The target is a DUF6082 family protein from Streptomyces.

Target sequence: MSTIEDADPPRRRHYLFANAMYTNALRAHHVGVVNPEELHGHLRVLCRNAIFRDYWEATRPHRASLKDDSEEGRVGQMMDALIHDLDEADTEEWWVVGEPPAE

Starting binder sequence: SSEFLELMIEFEIIFFEFPEGSGSPKYKKRVKSIMKRFKKLAPKTGDNPAFSNFRKFILKFLDEV

A model of the two together, with the target as the first chain:
Amino acid sequence: MSTIEDADPPRRRHYLFANAMYTNALRAHHVGVVNPEELHGHLRVLCRNAIFRDYWEATRPHRASLKDDSEEGRVGQMMDALIHDLDEADTEEWWVVGEPPAE
Amino acid sequence: SSEFLELMIEFEIIFFEFPEGSGSPKYKKRVKSIMKRFKKLAPKTGDNPAFSNFRKFILKFLDEV
């Protein structure tokens, strides 16, 4: 990945390890070692980490050419959805002050 | 089957706790323990690319600390 190579050395180390974790999970799912539910749970753990989220955004241009219906494309969409859900959870904490939930 | 996932999660926890550029003996010892457990698992799976790739990343981590 050219984006990883462009990063300064400390940031490059973080991205190399983050990339290793993601690609290993993807390969484990591809060959059937982890099922979709296990993959989702695993990716959710990764997405809670700021270093991994930074890696994910830094590598987005390299995923732009993936087909939506490919396995790698679908997992990438799962990652985006997980990050979006985490962002919504943080936003919900602000509703206590101004606007109560519909319930 | 879930043994591989458990080893991946354990290694990832260490990675996220790992100080940048640190040679901490505690983390190195923990990763070596993960490698021992992984080696017992890997022969059962043969030529699985996920296991081969994971082994390479563990070794790279150990070389850096």
């Amino acid at each position: 990945m050219s984006t990883i190579e462009d990063a300064d050395p400390p940031r490059r180390r973080h991205y190399l390890f983050a990339n290793a974790m993601y690609t290993n999970a993807l390969r484990a799912h591809h060959v059937g070692v982890v099922n979709p539910e296990e993959l989702h749970g695993h990716l959710r753990v990764l997405c809670r980490n700021a270093i991994f989220r930074d890696y994910w955004e830094a590598t987005r241009p390299h995923r732009a050419s993936l087909k939506d219906d490919s396995e790698e494309g679908r997992v990438g969409q799962m990652m985006d959805a997980l990050i979006h859900d985490l962002d919504e959870a943080d936003t919900e904490e602000w509703w206590v002050v101004g606007e109560p939930p519909a319930e | 089957s879930s043994e591989f996932l458990e080893l991946m999660i354990e290694f990832e926890i260490i990675f996220f706790e790992f100080p940048e550029g640190s040679g901490s003996p505690k983390y190195k010892k923990r990763v070596k323990s993960i490698m021992k457990r992984f080696k017992k698992l890997a022969p059962k799976t043969g030529d699985n690319p996920a296991f081969s790739n994971f082994r390479k990343f563990i070794l790279k981590f150990l070389d850096e600390v």

All structures and outcomes here come from computational prediction, not from experiment.

Problem: Can the binder mutations Ala50Lys and Phe61Met be regarded as beneficial for engaging the target?

Solution: No, they are predicted to be detrimental. In helix 3, one adds a long, charged side chain and the other removes an aromatic ring. Neither this variant nor the starting design docks convincingly, so contacts cannot tell us why.

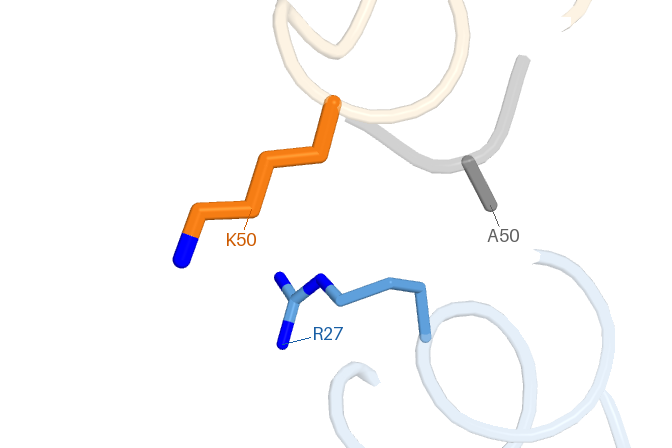
Ala50Lys near target Arg27, with the old binder overlaid on the new pose, the old side chain gray, the new one orange and target residues blue. Each close-up shows one of several predicted models, with close polar atoms joined by dashes; the description keeps to bonds found in a majority of the models.

Problem: How does a variant with Leu5Ile and Glu20Phe bind compared with the running best, still the starting design?

Solution: It is predicted to bind more weakly. Helix 1 gains a beta-branched residue and trades an acid for an aromatic ring, but again there is no reliable interface to interpret.

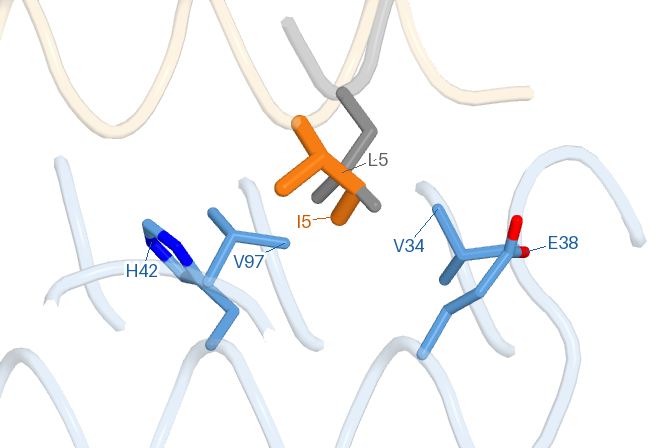
Leu5Ile beside target Val34, Glu38, His42 and Val97.

Problem: What effect do Ser2Asn, Phe15Val and Asn53Gln have on binding?

Solution: A favourable one: predicted binding improves, and this becomes the running best. A credible pose now appears. Asn2, in the binder's opening loop, hydrogen-bonds to target Glu38 and the backbone of target Val33. Val15 in helix 1 rests against target Phe17, and Gln53 in helix 3 hydrogen-bonds to target Asn24 and Arg27. All three touch the target, so none earns sole credit.

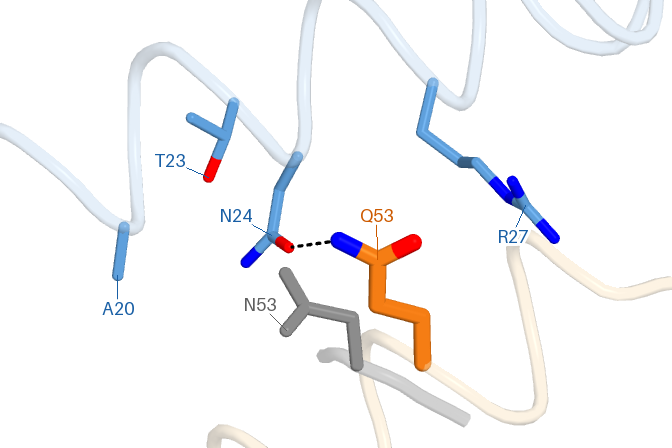
Asn53Gln with target Ala20, Thr23, Asn24 and Arg27.

Problem: Is Glu12Ser, in helix 1, beneficial?

Solution: No, it is predicted to be severely detrimental. Binder Glu12 lies against target Met21 and Leu46 and hydrogen-bonds to target His42; with serine, the binder has no dependable pose. Serine is probably too short to do both jobs.

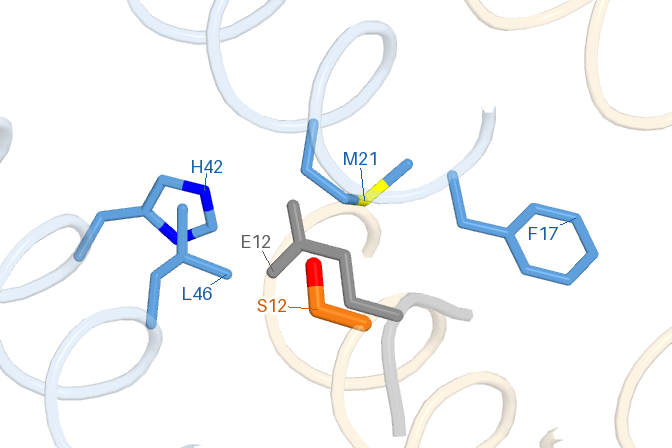
Glu12Ser among target Phe17, Met21, His42 and Leu46.

Problem: How does the variant with Leu5Thr and Val15Met compare with the running best?

Solution: It is expected to bind far more weakly. In helix 1, Leu5 meets target Glu38 and His42, and Val15 meets target Phe17, whereas the variant cannot be placed reliably. Threonine may cover too little surface, or methionine may crowd its site.

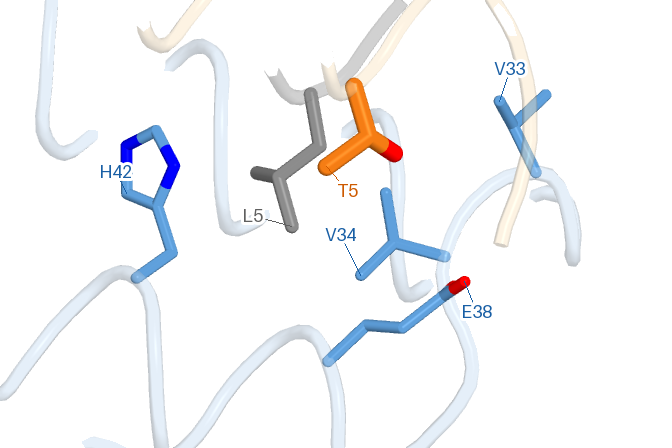
Leu5Thr near target Val33, Val34, Glu38 and His42.

Problem: How would you characterise the effect of Asn2Leu with Phe54Tyr?

Solution: Very unfavourable: predicted binding suffers greatly, and the pose becomes uncertain. A leucine side chain cannot make Asn2's hydrogen bonds to target Val33 and Glu38, while Phe54 in helix 3 only grazes target Asn24. The lost bonds are the likelier cause, though this pair cannot prove it.

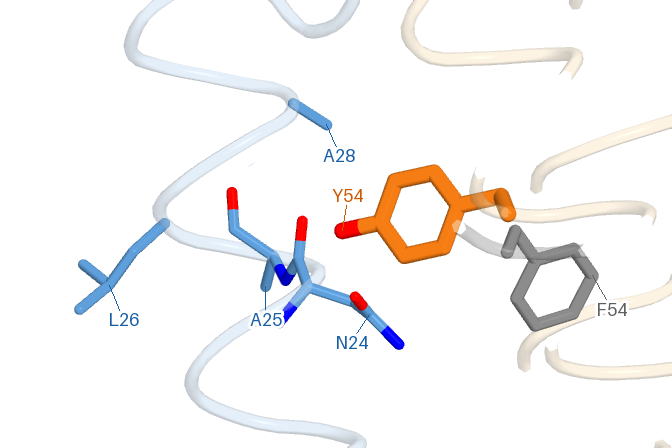
Phe54Tyr beside target Asn24, Ala25, Leu26 and Ala28.

Problem: Does Phe4Leu help the binder engage the target?

Solution: No, it is detrimental in the prediction. Phe4, early in helix 1, leans on target Val33, and with leucine no clear pose emerges. Both residues are hydrophobic, so the ring's size or shape seems to matter.

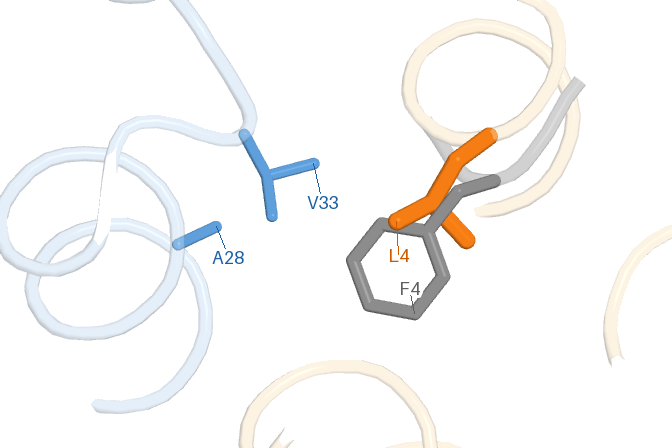
Phe4Leu with target Ala28 and Val33.

Problem: How does the Lys32Met variant bind relative to the running best?

Solution: It is predicted to bind far more tightly, and it is carried forward. Yet neither side chain at this helix 2 position makes lasting contact with the target. Elsewhere, binder Phe16 gains contact with target Leu46, and binder Met8 loses target Asn24. These shifts hardly explain so large a gain; perhaps methionine steadies the binder's own fold.

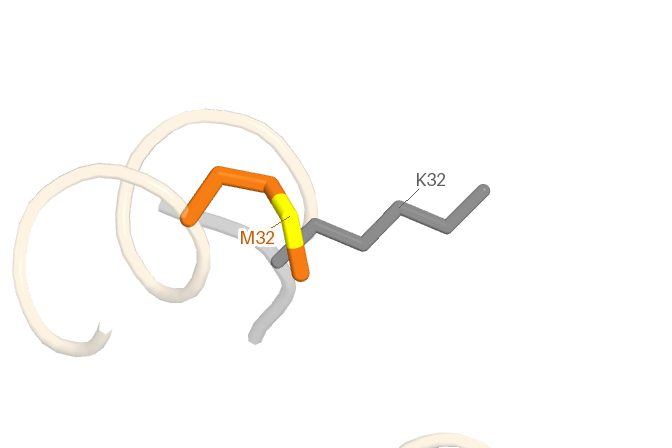
Lys32Met, with no target residue near enough to be drawn.

Problem: What do Val15Leu and Phe57Lys do to binding?

Solution: Predicted binding suffers badly. Val15 in helix 1 and Phe57 in helix 3 both cover target Phe17 and Met21, and the ring also reaches target Ala20. The variant has no trustworthy pose. Burying a lysine in this nonpolar patch is probably costly, although the larger leucine may contribute.

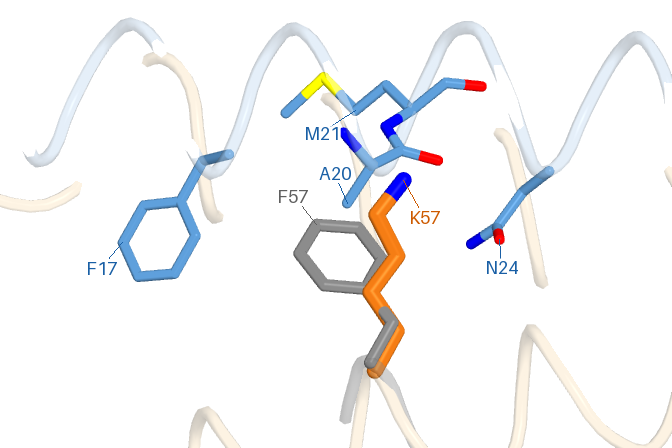
Phe57Lys, overlaid on the earlier design's pose, with target Phe17, Ala20, Met21 and Asn24.

Problem: Can Val15Tyr with Phe16Val, both in helix 1, be counted as beneficial?

Solution: No, the pair is computed to be strongly detrimental. Tyr15 keeps target Phe17, reaches target Ile51 and hydrogen-bonds to target His14, but leaves target Met21. Phe16 sits among target Met21, Leu46, Asn49 and Phe52, whereas Val16 merely brushes target Asn49 and Ile51. The new contacts apparently cannot repay the lost hydrophobic packing.

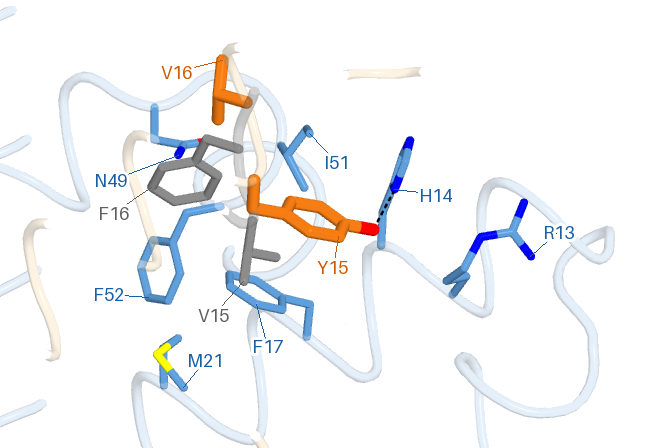
Val15Tyr and Phe16Val with target His14, Phe17, Met21, Asn49, Ile51 and Phe52.

Problem: How does a variant with Ile9Thr and Glu12Asp bind compared with the running best?

Solution: It is predicted to bind about as well, and is not kept. In helix 1, Thr9 retains target Val45 and exchanges packing against target His42 for a hydrogen bond. Asp12 also stops packing against that histidine, but preserves the hydrogen bond to it and the contacts with target Met21 and Leu46. The essentials seem to survive.

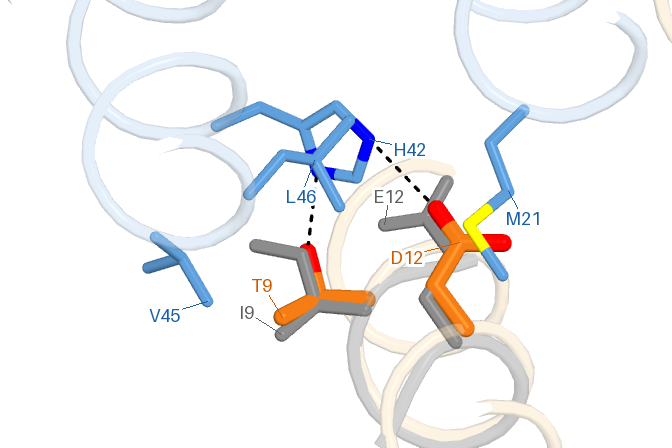
Glu12Asp and Ile9Thr near target Met21, His42, Val45 and Leu46.

Problem: What is the effect of Leu5Ser together with Glu12Phe?

Solution: Unfavourable: modelled binding weakens. Ser5 hydrogen-bonds to target His42 but gives up leucine's packing against it and target Glu38. Phe12 touches target Met21, His42 and Leu46 as glutamate does, without the hydrogen bond. Either loss could matter, as could the contacts that vanish between binder Ile9 and target Val45, and binder Pro49 and target Val31.

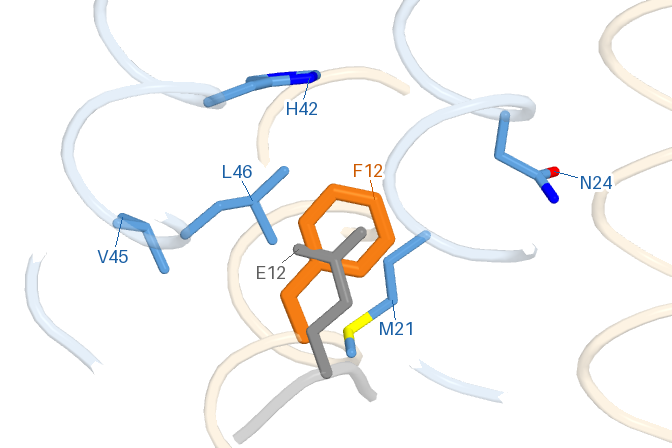
Glu12Phe among target Met21, Asn24, His42, Val45 and Leu46.

Problem: Are Glu12Asp and Pro19Leu beneficial for engaging the target?

Solution: Yes, they are predicted to be beneficial, and both join the running best. Asp12 keeps the hydrogen bond to target His42. Further along helix 1, Pro19 touches target His14 and bonds through its backbone to target Arg13; Leu19 instead nestles against target Arg13, His14, Phe17 and Ile51. Binder Glu20 also gains a hydrogen bond to target Asn49 and contact with target Ile51. This broader interface plausibly helps, though neither mutation is tested alone.

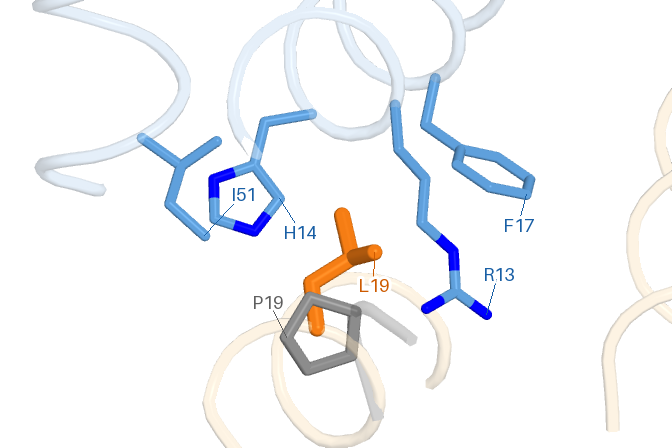
Pro19Leu with target Arg13, His14, Phe17 and Ile51.

Problem: How does the variant with Asn2Lys and Leu5Phe compare with the running best?

Solution: It is expected to bind more weakly. Lys2 loses both of asparagine's hydrogen bonds and scarcely meets target Glu38, despite their opposite charges. Phe5 keeps target Glu38 and His42 but swaps target Val34 for Gly41. A new backbone hydrogen bond between binder Ser1 and target Val33 does not appear to compensate.

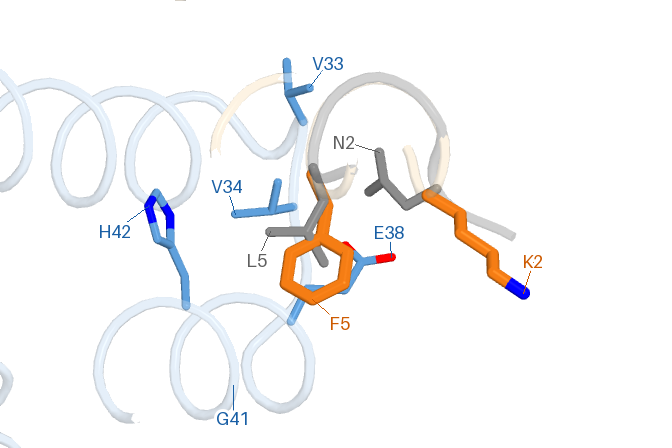
Leu5Phe and Asn2Lys beside target Val33, Val34, Glu38, Gly41 and His42.

Problem: How would you characterise the effect of Asp12Asn?

Solution: Neutral: predicted binding is essentially unaltered, and Asp12 stays. Asn12 still touches target Met21 and Leu46 but lacks the hydrogen bond to target His42. That bond therefore looks dispensable here, and fitting against the two nonpolar residues may matter more than charge.

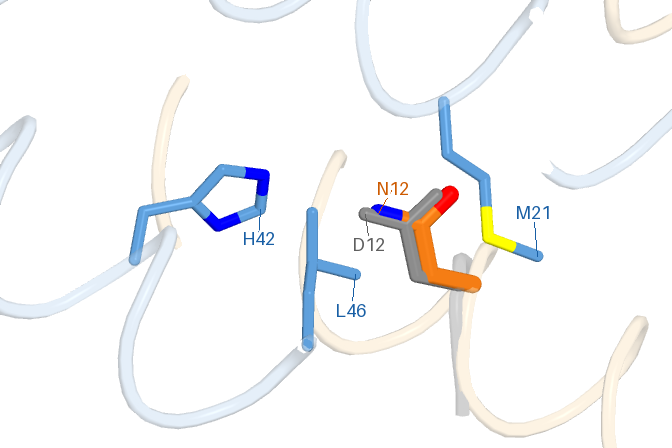
Asp12Asn with target Met21, His42 and Leu46.

Problem: Can Phe54Tyr on its own be regarded as beneficial?

Solution: No, it is predicted to be inconsequential, and is not adopted. Tyr54 makes fuller contact with target Asn24, but binder Gln53 loses its packing there and a hydrogen bond to target Thr23, so the changes may cancel. This points to Asn2Leu as the harmful partner earlier, although the running best has since changed.

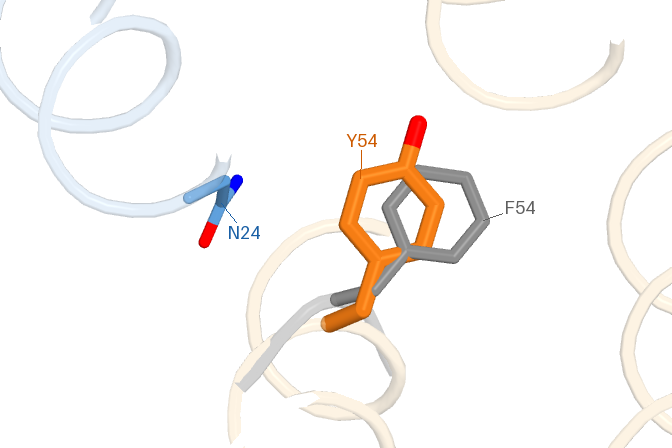
Phe54Tyr next to target Asn24.

Problem: How does the Thr45Lys variant bind compared with the running best?

Solution: It is modelled to bind much the same, so Thr45 remains. Neither threonine nor lysine in this binder loop touches the target consistently, which fits the lack of effect.

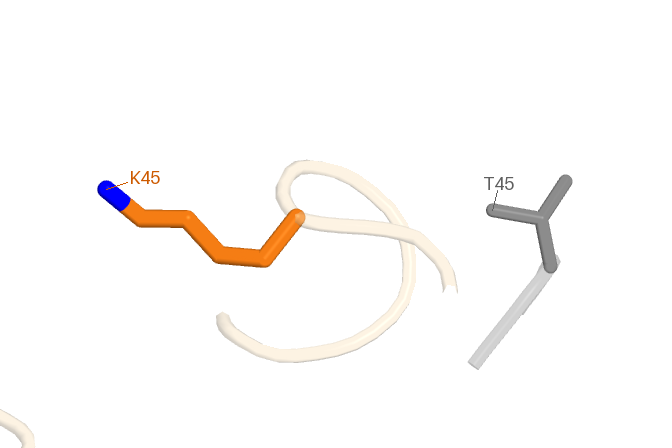
Thr45Lys, with the old binder overlaid on the new pose and no target residue close enough to show.

The best design overall carries Ser2Asn, Glu12Asp, Phe15Val, Pro19Leu, Lys32Met and Asn53Gln. It has a confidently modelled interface and is predicted to bind far better than the starting design.

Final binder sequence: SNEFLELMIEFDIIVFEFLEGSGSPKYKKRVMSIMKRFKKLAPKTGDNPAFSQFRKFILKFLDEV

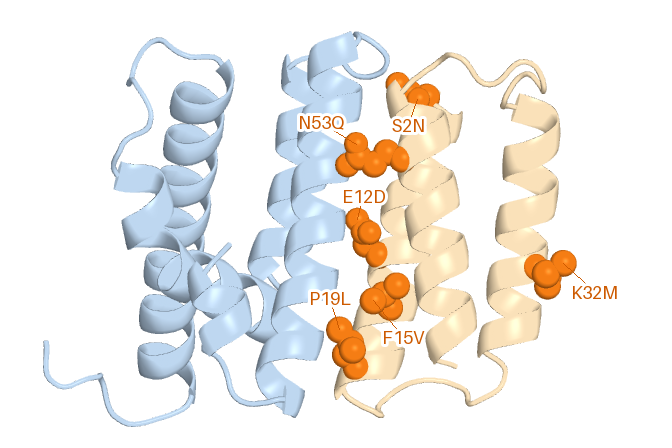
The final complex, with the target pale blue, the binder pale orange and side chains that differ from the start as orange spheres.

So what does this target want? The predictions favour a largely hydrophobic face built from binder helices 1 and 3. Binder Val15, Phe16, Leu19, Phe57 and Phe61 together cover target Phe17, Met21, Leu46, Ile51 and Phe52. Binder Phe4, Leu5, Met8 and Ile9 extend that face over target Ala28, Val33, Val34, His42 and Val45, while binder Pro49 and Ala50 sit against target Arg27.

Around this core they favour well-placed polar groups: binder Asn2 for target Val33 and Glu38, binder Gln53 for target Thr23, Asn24 and Arg27, binder Glu20 for target Asn49, and binder Glu64 for a salt bridge with target Arg13. Binder position 12 accepts glutamate, aspartate or asparagine, and methionine is preferred to lysine at position 32, away from the interface.

The predictions argue directly against serine at binder position 12 and leucine at position 4. With less certainty, because these mutations come in pairs, they also discourage replacing Asn2 or Leu5, enlarging Val15, shrinking Phe16, or putting a ring at position 12 or a charge at position 57.